Target, a nitroreductase domain-containing protein: MTNMDSIDFLEFVSSRQSVRAYDTNRPVEKEKIERILETARLSPSACNAQPWHIIVVDDPVIKNRVADATSARALGMNHFTKQAPVHLVLVEEKVNLSSGIGGWVKQKDYAQMDLGVIAAHIVLAAHAEGLGSCILGWFNEPAMREILSIPDSKRVWLDITIGYSTQSLREKKRKQINEIVSYNGYKKG

Starting nanobody (VHH), numbered sequentially: QVQLVESGGGLVQAGGSLRLSCAASGATNSLNLMTWFRQAPGKEREFVAAVIILSGFETYLPSVKGRFTISRDNAKNTVYLQMSSLKPEDTAVYYCGGREYRPDFFRKASMYWGQGTQVTVSS

Computed backbone of the complex, before any changes:
């Protein structure tokens, strides 16, 4: 028997959307960021390597400089990022190879996968707090390193804007389930 | 502020079909979960079908899956329940339910309910 509790999480996920318009007059409560960060800290990673560092950018001056690194206003790209009062910048932390299965681990870029997993935790936790978010994977990485004092040896993979949305919800467009799922073997249908 | 009105019920013979309609009015732009429930005399209200408006995800009571289809017309703010291969055990009052999306996970959201429409399936 299907009950309403089994649907509640799906309904909630359906309303989490990338936000590209924020209320510039409404700050984000520090306690909400703290709970989002705790959720992020609990993210799984390959071999529990935790190959991430999160920089919380909430100072208005520094936030505006970070936003400028993510936007190309003259080209109409990502201009909304300055509206968000908080940015979470995700830096990859290198991990030592330490297990007898190290050869199999090297065949995949687990750090990049792990950063995607923690980013998903962050945006769902923000949504749970009533906040909008947007994940950006393109920005001026050298500028980001300079603004945030990140060593040249480290990769900055993601910037996540967080704030109160001013956007109406939109219908989510996704491939049909049979286009992305098969059972007991690779097939379409 | 949201009002739901069901229609389309009636008497039908076993094996027949009916289409129920649920028209939504008022502050409907925040409705995200639309449901059908049913209640036979002396029984508790039973889930039948739901659709999540923002995603299109549909789910059904196992005993009606394959026979009933939930659908929607967003321009008319209307949700339908197409019922086919009807059985006497499908006899019940059918209720349309709607729920607004929650602005955060911690807030309680209440269901809006219509007054119901009777479906009677004779053998």
């Amino acid at each position: 028997m299907t009950n309403m509790d089994s649907i509640d999480f799906l309904e909630f996920v359906s309303s989490r959307q990338s936000v590209r318009a924020y209320d510039t007059n409404r700050p984000v409560e520090k306690e909400k960021i703290e709970r989002i960060l705790e959720t992020a800290r609990l993210s799984p990673s390959a071999c529990n390597a935790q190959p991430w560092h999160i920089i919380v950018v909430d100072d208005p001056v520094i936030k505006n400089r970070v936003a400028d690194a993510t936007s190309a206003r003259a080209l109409g790209m990502n201009h909304f990022t300055k509206q968000a009062p908080v940015h979470l910048v995700l830096v990859e932390e290198k991990v030592n190879l330490s297990s007898g299965i190290g050869g199999w681990v090297k065949q995949k870029d687990y750090a990049q996968m792990d950063l995607g997993v923690i980013a998903a935790h962050i945006v769902l936790a923000a949504h749970a707090e009533g906040l909008g978010s947007c994940i950006l994977g393109w920005f001026n990485e050298p500028a980001m390193r300079e603004i945030l004092s990140i060593p040249d040896s480290k990769r900055v993979w993601l910037d996540i804007t967080i704030g109160y949305s001013t956007q109406s919800l939109r219908e989510k467009k996704r491939k049909q389930i049979n286009e992305i799922v098969s059972y007991n073997g690779y097939k379409k249908g | 502020q949201v009002q739901l009105v069901e229609s389309g019920g009636g008497l039908v013979q076993a094996g027949g079909s009916l289409r129920l309609s649920c028209a939504a009015s008022g502050a409907t732009n925040s409705l995200n979960l639309m449901t059908w429930f049913r209640q036979a005399p002396g029984k508790e209200r039973e889930f039948v079908a739901a659709v999540i408006i923002l995603s299109g995800f549909e789910t059904y009571l196992p005993s009606v899956k394959g026979r009933f289809t939930i659908s929607r017309d967003n321009a008319k703010n209307t949700v339908y329940l197409q019922m086919s291969s009807l059985k006497p055990e499908d006899t019940a009052v059918y209720y349309c339910g709607g729920r607004e999306y929650r602005p955060d996970f911690f807030r309680k959201a209440s269901m809006y309910w219509g007054q119901g429409t009777q479906v009677t399936v004779s053998s």

The site combined the target's N-terminal stretch, including a helical surface from Ile7 to Ser15, with a patch around Ala128 and Glu129 and a loop from Leu169 to Lys172. All structures and outcomes here were computed, and none was measured in a lab.

## Variant 1

Mutating binder isoleucine 52 to histidine was predicted to leave the nanobody far less able to bind. This CDR2 isoleucine had rested against target Leu10 and Glu11. With histidine, no reliable pose emerged, perhaps because a polar ring suited that leucine poorly.

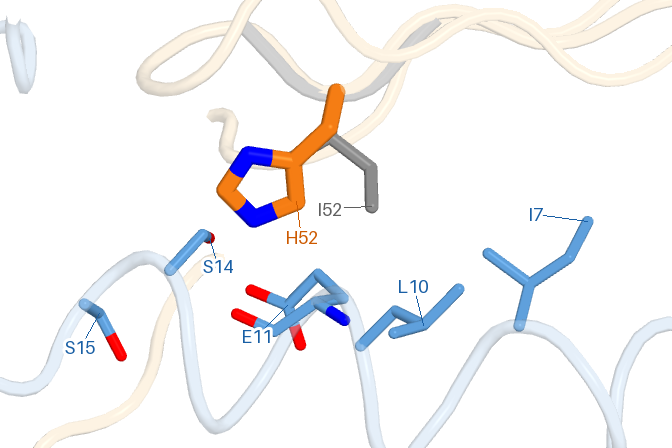
Isoleucine 52 to histidine, overlaid on the earlier pose near Leu10 and Glu11, with the old side chain gray, the new orange and target residues blue. Here and below, any dashes link polar atoms that lie close in one sampled model; the discussion ignores those that don't recur across predictions.

## Variant 2

Three mutations came together: asparagine 32 to histidine, leucine 54 to serine and proline 103 to serine. Predicted binding declined steeply. In CDR1, Asn32 had hydrogen-bonded to target Glu11 and Ser14, while CDR2's Leu54 lay against target Ser14, Ser15, Leu169 and Arg170. Serine would fill little of that space, but without a dependable pose the cause stayed open.

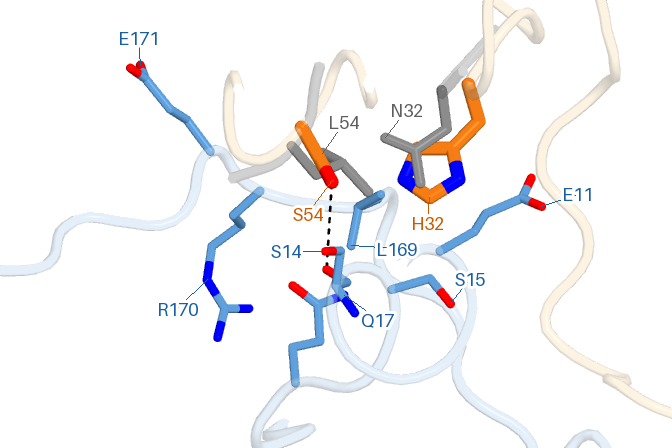
Leucine 54 to serine and asparagine 32 to histidine, near target Glu11, Ser14 and Leu169.

## Variant 3

With leucine 54 to tyrosine and aspartate 104 to isoleucine, the modelled interface bound far worse. It had no trustworthy pose. Tyrosine may have crowded the leucine's space, or isoleucine may have suited target Glu129, which CDR3's Asp104 had touched, poorly.

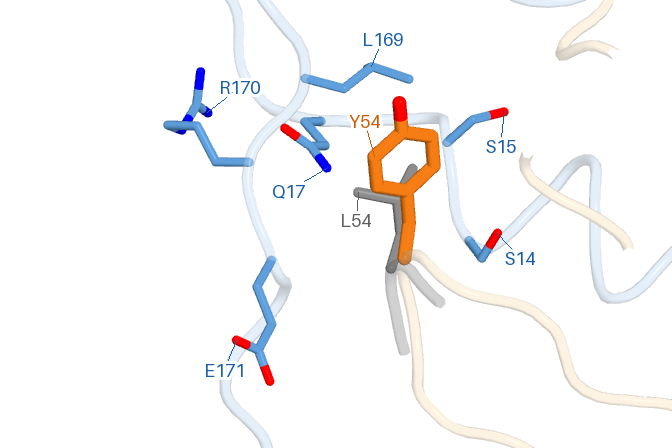
Leucine 54 to tyrosine, near target Ser14, Ser15 and Leu169.

## Variant 4

Combining leucine 54 to tyrosine, phenylalanine 57 to leucine and phenylalanine 105 to tyrosine gave a binder expected to be much looser. Phe57 had met target Leu10, and Phe105 target Phe12 and Ala128. The placement again became uncertain, casting suspicion on Tyr54 without isolating it.

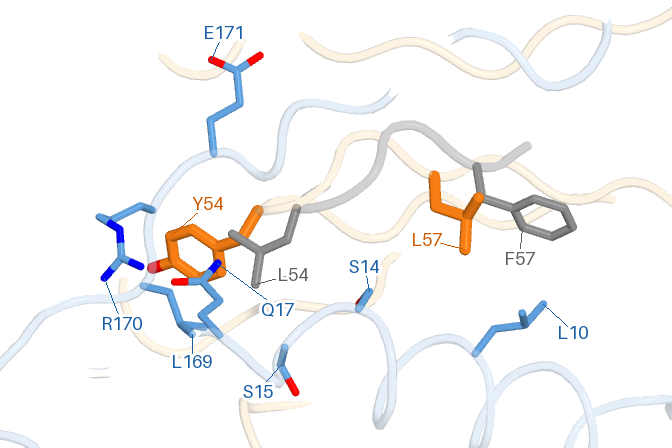
Leucine 54 to tyrosine and phenylalanine 57 to leucine, near target Leu10 and Leu169.

## Variant 5

Isoleucine 52 to leucine was predicted to weaken binding. No convincing pose remained. Since leucine is similarly large and hydrophobic, the surface at target Leu10 and Glu11 probably selected for isoleucine's shape.

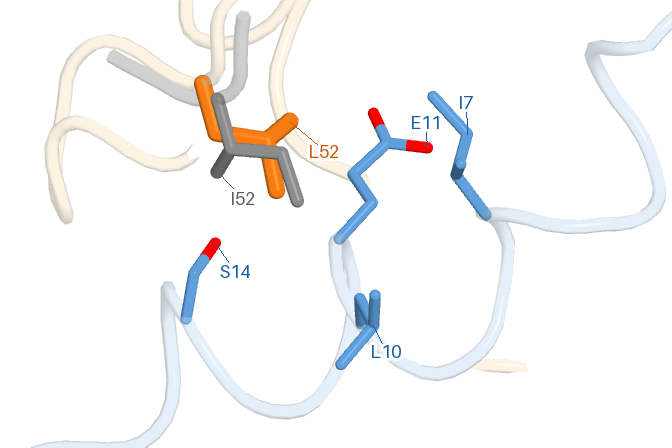
Isoleucine 52 to leucine, near target Leu10 and Glu11.

## Variant 6

The next mutations were asparagine 32 to leucine, serine 55 to threonine and phenylalanine 105 to leucine. Predicted binding was essentially unchanged, and they were not kept. Leu32 traded hydrogen bonds for packing against target Glu11 and Ser15, while Leu105 had no lasting contact. Binder Leu33 and Arg99 gained packing against Glu11, possibly compensating.

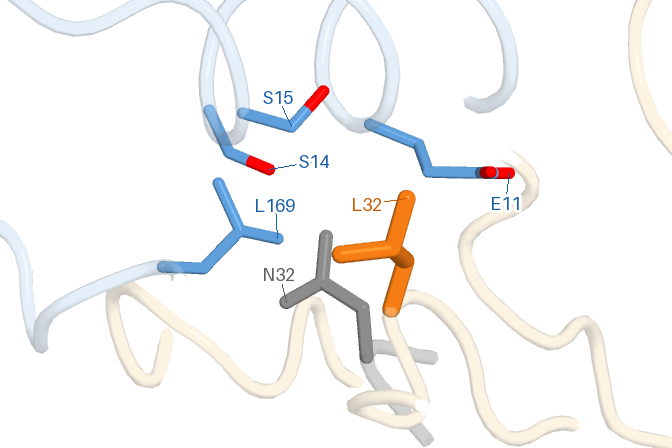
Asparagine 32 to leucine, near target Glu11, Ser14 and Ser15.

## Variant 7

For asparagine replacing arginine 99, the computed interface bound worse. This CDR3 arginine had formed salt bridges with target Asp8 and Glu11. A short, neutral amide cannot reproduce those, which plausibly explained why no clear pose was found.

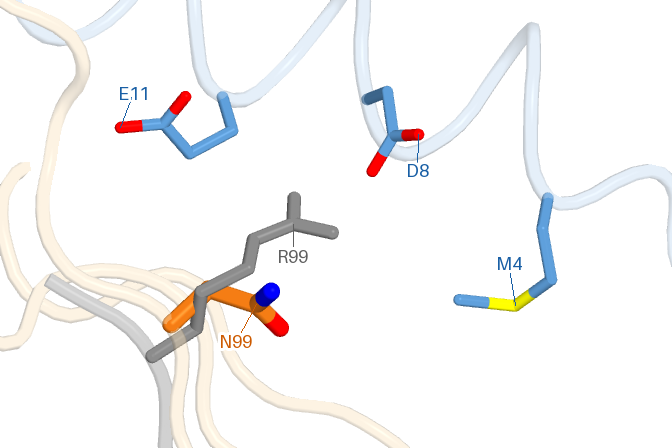
Arginine 99 to asparagine, near target Asp8 and Glu11.

## Variant 8

Proline 103 to lysine with phenylalanine 106 to tyrosine gave a binder predicted to be tighter. Phe106 had only grazed target Ala128 and Glu129, whereas Tyr106 packed against Glu129 and hydrogen-bonded to it, a natural role for its hydroxyl. Lys103 stayed peripheral, and binder Arg102 gained a salt bridge to target Asp8. Neither mutation was tested alone, and both were carried forward.

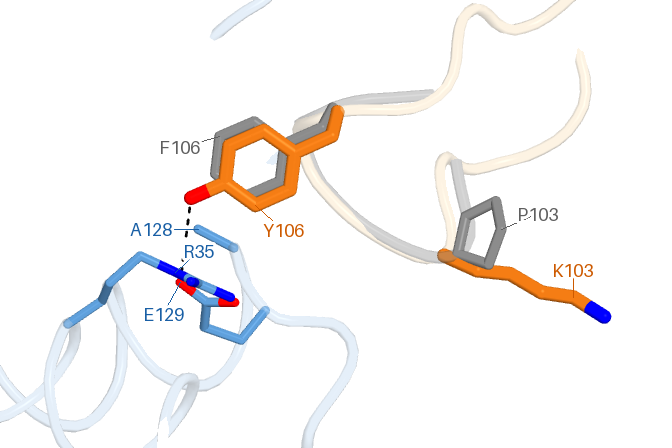
Phenylalanine 106 to tyrosine and proline 103 to lysine, near target Ala128 and Glu129.

## Variant 9

Threonine 35 to asparagine was predicted to leave binding level with the best design so far. This CDR1 position's packing against target Met4 faded to a light touch, suggesting that it contributed little. Threonine stayed.

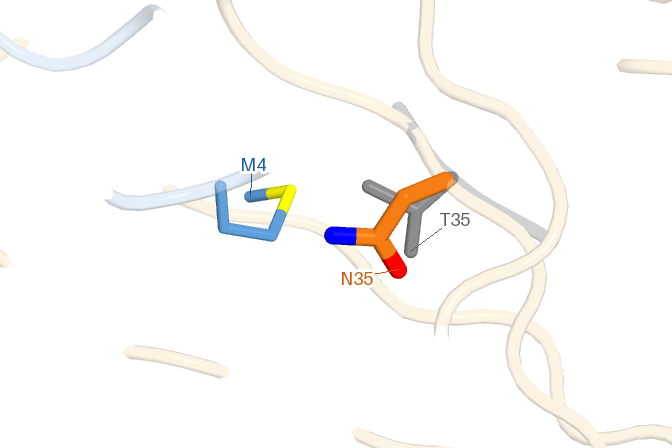
Threonine 35 to asparagine, beside target Met4.

## Variant 10

Serine 55 to threonine, arginine 99 to lysine and aspartate 104 to threonine were introduced together. Predicted binding fell sharply, and no pose was credible. Lysine kept the charge but lacked arginine's broad guanidinium group for bridging target Asp8 and Glu11. Thr104, replacing a residue that skimmed the target's Glu129 patch, could also have been responsible.

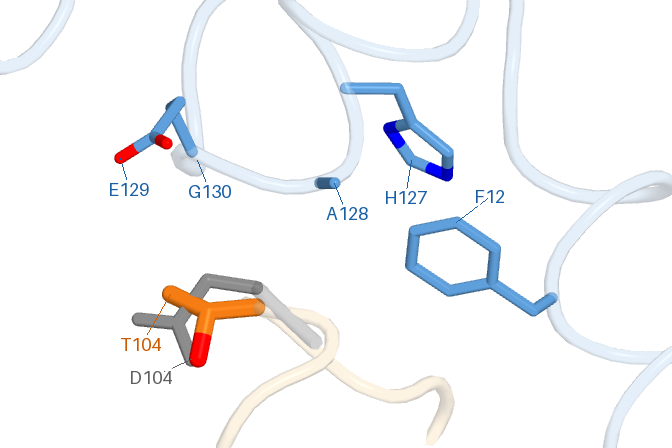
Aspartate 104 to threonine, near target Phe12, Ala128 and Glu129.

## Variant 11

With leucine 54 to isoleucine and phenylalanine 57 to leucine, the modelled interface bound worse. Ile54 kept the backbone hydrogen bond to target Lys172 but exchanged Ser15 for Arg170 and Glu171, and Leu57 still reached target Leu10. Salt bridges from binder Arg72 to Glu171 and Arg102 to Asp8 disappeared, so the cost may have been indirect.

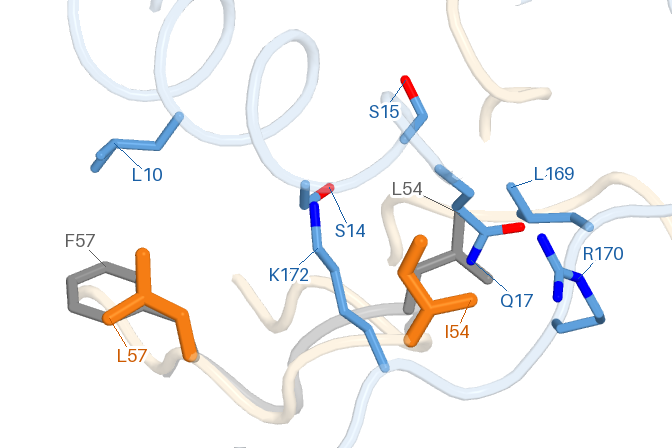
Leucine 54 to isoleucine and phenylalanine 57 to leucine, near target Leu10, Ser15 and Leu169.

## Variant 12

Serine 55 to alanine gave a binder expected to be tighter, and it became the best design so far. Both residues merely brushed target Ser14, but binder Ile52 now also reached target Ile7. Removing the hydroxyl may have let CDR2 settle more closely.

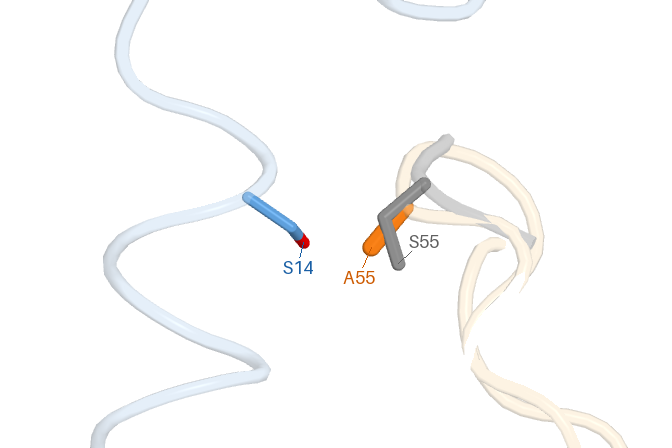
Serine 55 to alanine, beside target Ser14.

## Variant 13

Isoleucine 53 to lysine, phenylalanine 57 to tyrosine and methionine 111 to glutamate were predicted to improve binding, and all were kept. Lys53 put a positive charge near target Glu171, though with little contact. Tyr57 still covered target Leu10, and position 111 moved from target Met4 to Met1. Binder Asn32 gained a hydrogen bond to Glu11, while Arg102 lost its salt bridge to Asp8. No single cause stood out.

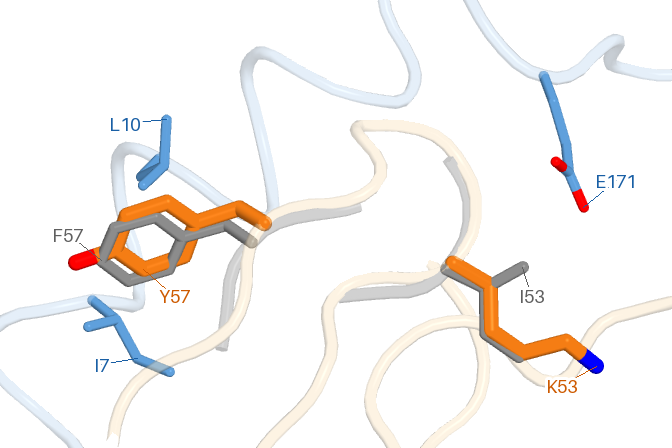
Phenylalanine 57 to tyrosine and isoleucine 53 to lysine, near target Leu10 and Glu171.

## Variant 14

The next mutation was asparagine 32 to isoleucine. Predicted binding declined against the best design so far. Isoleucine touched target Glu11 but gave up the hydrogen bonds to Glu11 and Ser14. Leucine had been tolerated here alongside other mutations, so shape or context probably mattered too.

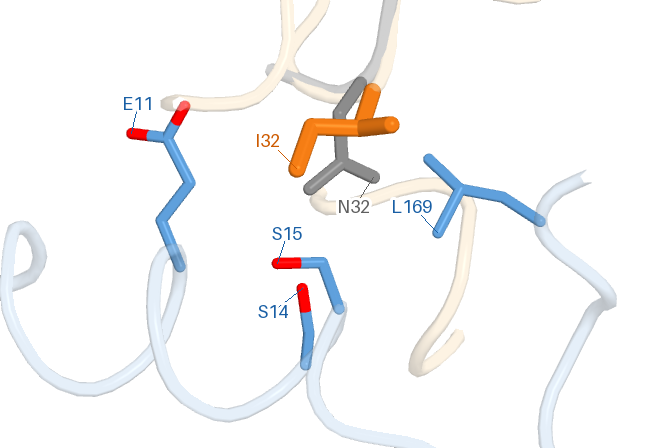
Asparagine 32 to isoleucine, near target Glu11 and Ser14.

## Variant 15

With phenylalanine 105 to glutamine, the computed interface bound worse. The ring had nestled against target Phe12 and Ala128, with a backbone hydrogen bond to Ala128. Glutamine instead hydrogen-bonded to target Arg35 and Glu129, and binder Arg102 lost contact with Phe12. The new polar contacts apparently did not repay those losses.

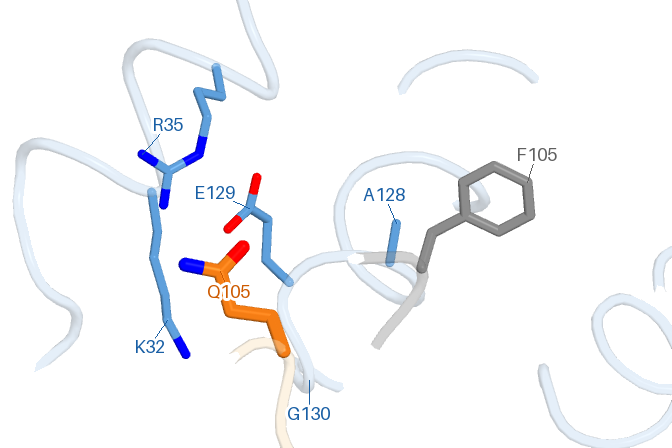
Phenylalanine 105 to glutamine, with the old binder overlaid on the new pose, near target Arg35, Ala128 and Glu129.

## Variant 16

Asparagine 29 to aspartate gave a binder expected to be on par with the best design so far. Neither residue at this CDR1 position engaged the target consistently, and the mutation was dropped.

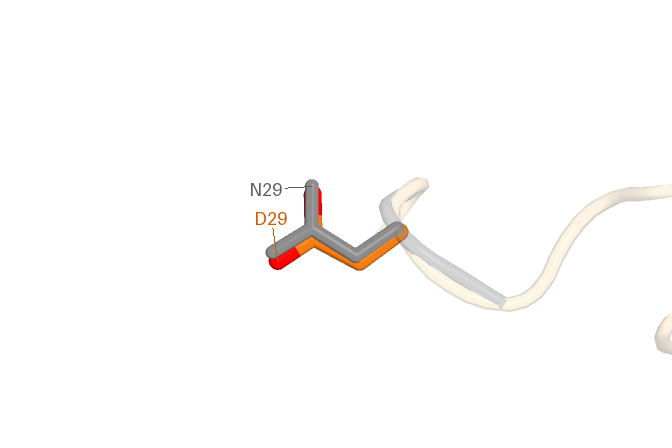
Asparagine 29 to aspartate, with no target residue close enough to draw.

## Variant 17

Serine 30 to asparagine, aspartate 104 to serine and phenylalanine 105 to glutamine were predicted to leave the binder far less able to bind. Asn30 only grazed target Leu169. Gln105 again left Phe12 and Ala128, Ser104 loosened its contact with Glu129, and binder Tyr106 lost its hydrogen bond there. The drop exceeded that for Gln105 alone, suggesting that the other mutations added to it.

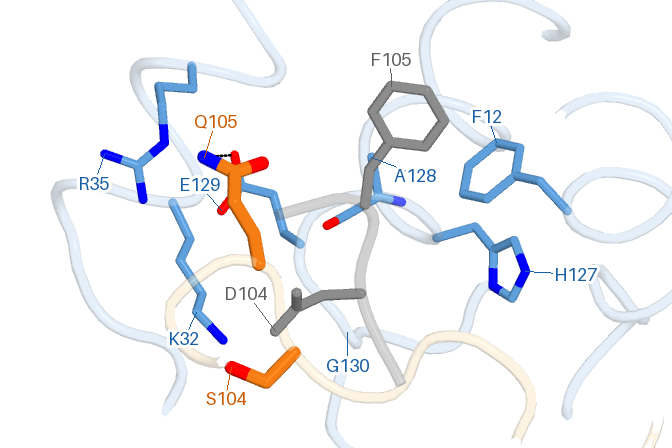
Aspartate 104 to serine and phenylalanine 105 to glutamine, near target Phe12, Ala128 and Glu129.

## Variant 18

Tyrosine 57 to isoleucine, glycine 98 to asparagine and phenylalanine 105 to valine came together. Predicted binding declined steeply. The smaller Ile57 and Val105 scarcely reached target Leu10 and Ala128, respectively, and Asn98 made no stable contact. The pose shifted, separating binder Tyr101 from target Ser15 and Leu169 and breaking the Arg72 salt bridge to Glu171.

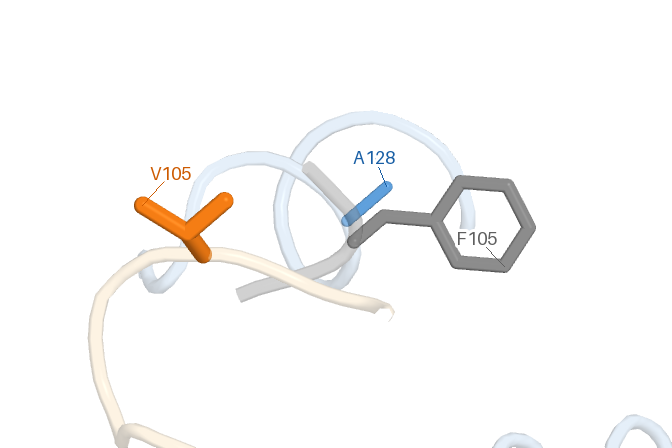
Phenylalanine 105 to valine, with the old binder overlaid on the new pose, beside target Ala128.

## The resulting design

The best design overall was variant 13: QVQLVESGGGLVQAGGSLRLSCAASGATNSLNLMTWFRQAPGKEREFVAAVIKLAGYETYLPSVKGRFTISRDNAKNTVYLQMSSLKPEDTAVYYCGGREYRKDFYRKASEYWGQGTQVTVSS

It carried Lys53, Ala55, Tyr57, Lys103, Tyr106 and Glu111. Its predicted binding was far better than the starting design's, with moderate confidence in the interface.

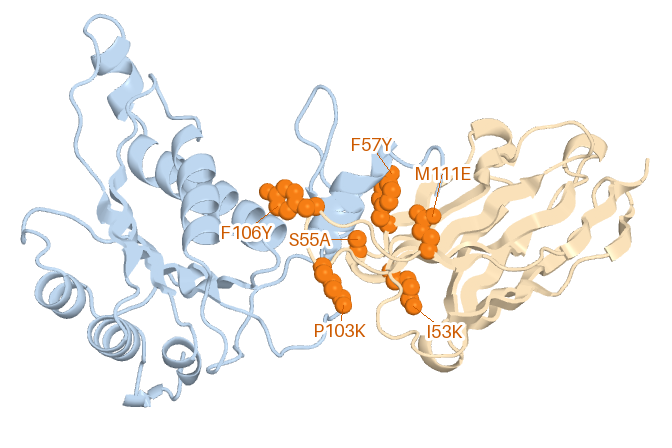
The final complex, with the target pale blue, the binder pale orange and mutated side chains as orange spheres.

At the target's N-terminal helix, the predictions favored binder Arg99 bridging Asp8 and Glu11, Asn32 hydrogen-bonding to Glu11 and Ser14, and Ile52 and an aromatic residue 57 covering Leu10, with a small alanine at 55. Along the Leu169 loop, the preferred design had Leu54 and Tyr101 for packing and framework Arg72 opposite Glu171. At Phe12, Ala128 and Glu129, it had Phe105's ring, Asp104 and a hydrogen-bonding Tyr106.

The predictions argued against reshaping Ile52, removing the charge at 99, or placing isoleucine at 32 or glutamine at 105. Replacing Leu54 or Asp104 also looked risky, although those positions were only mutated in combination.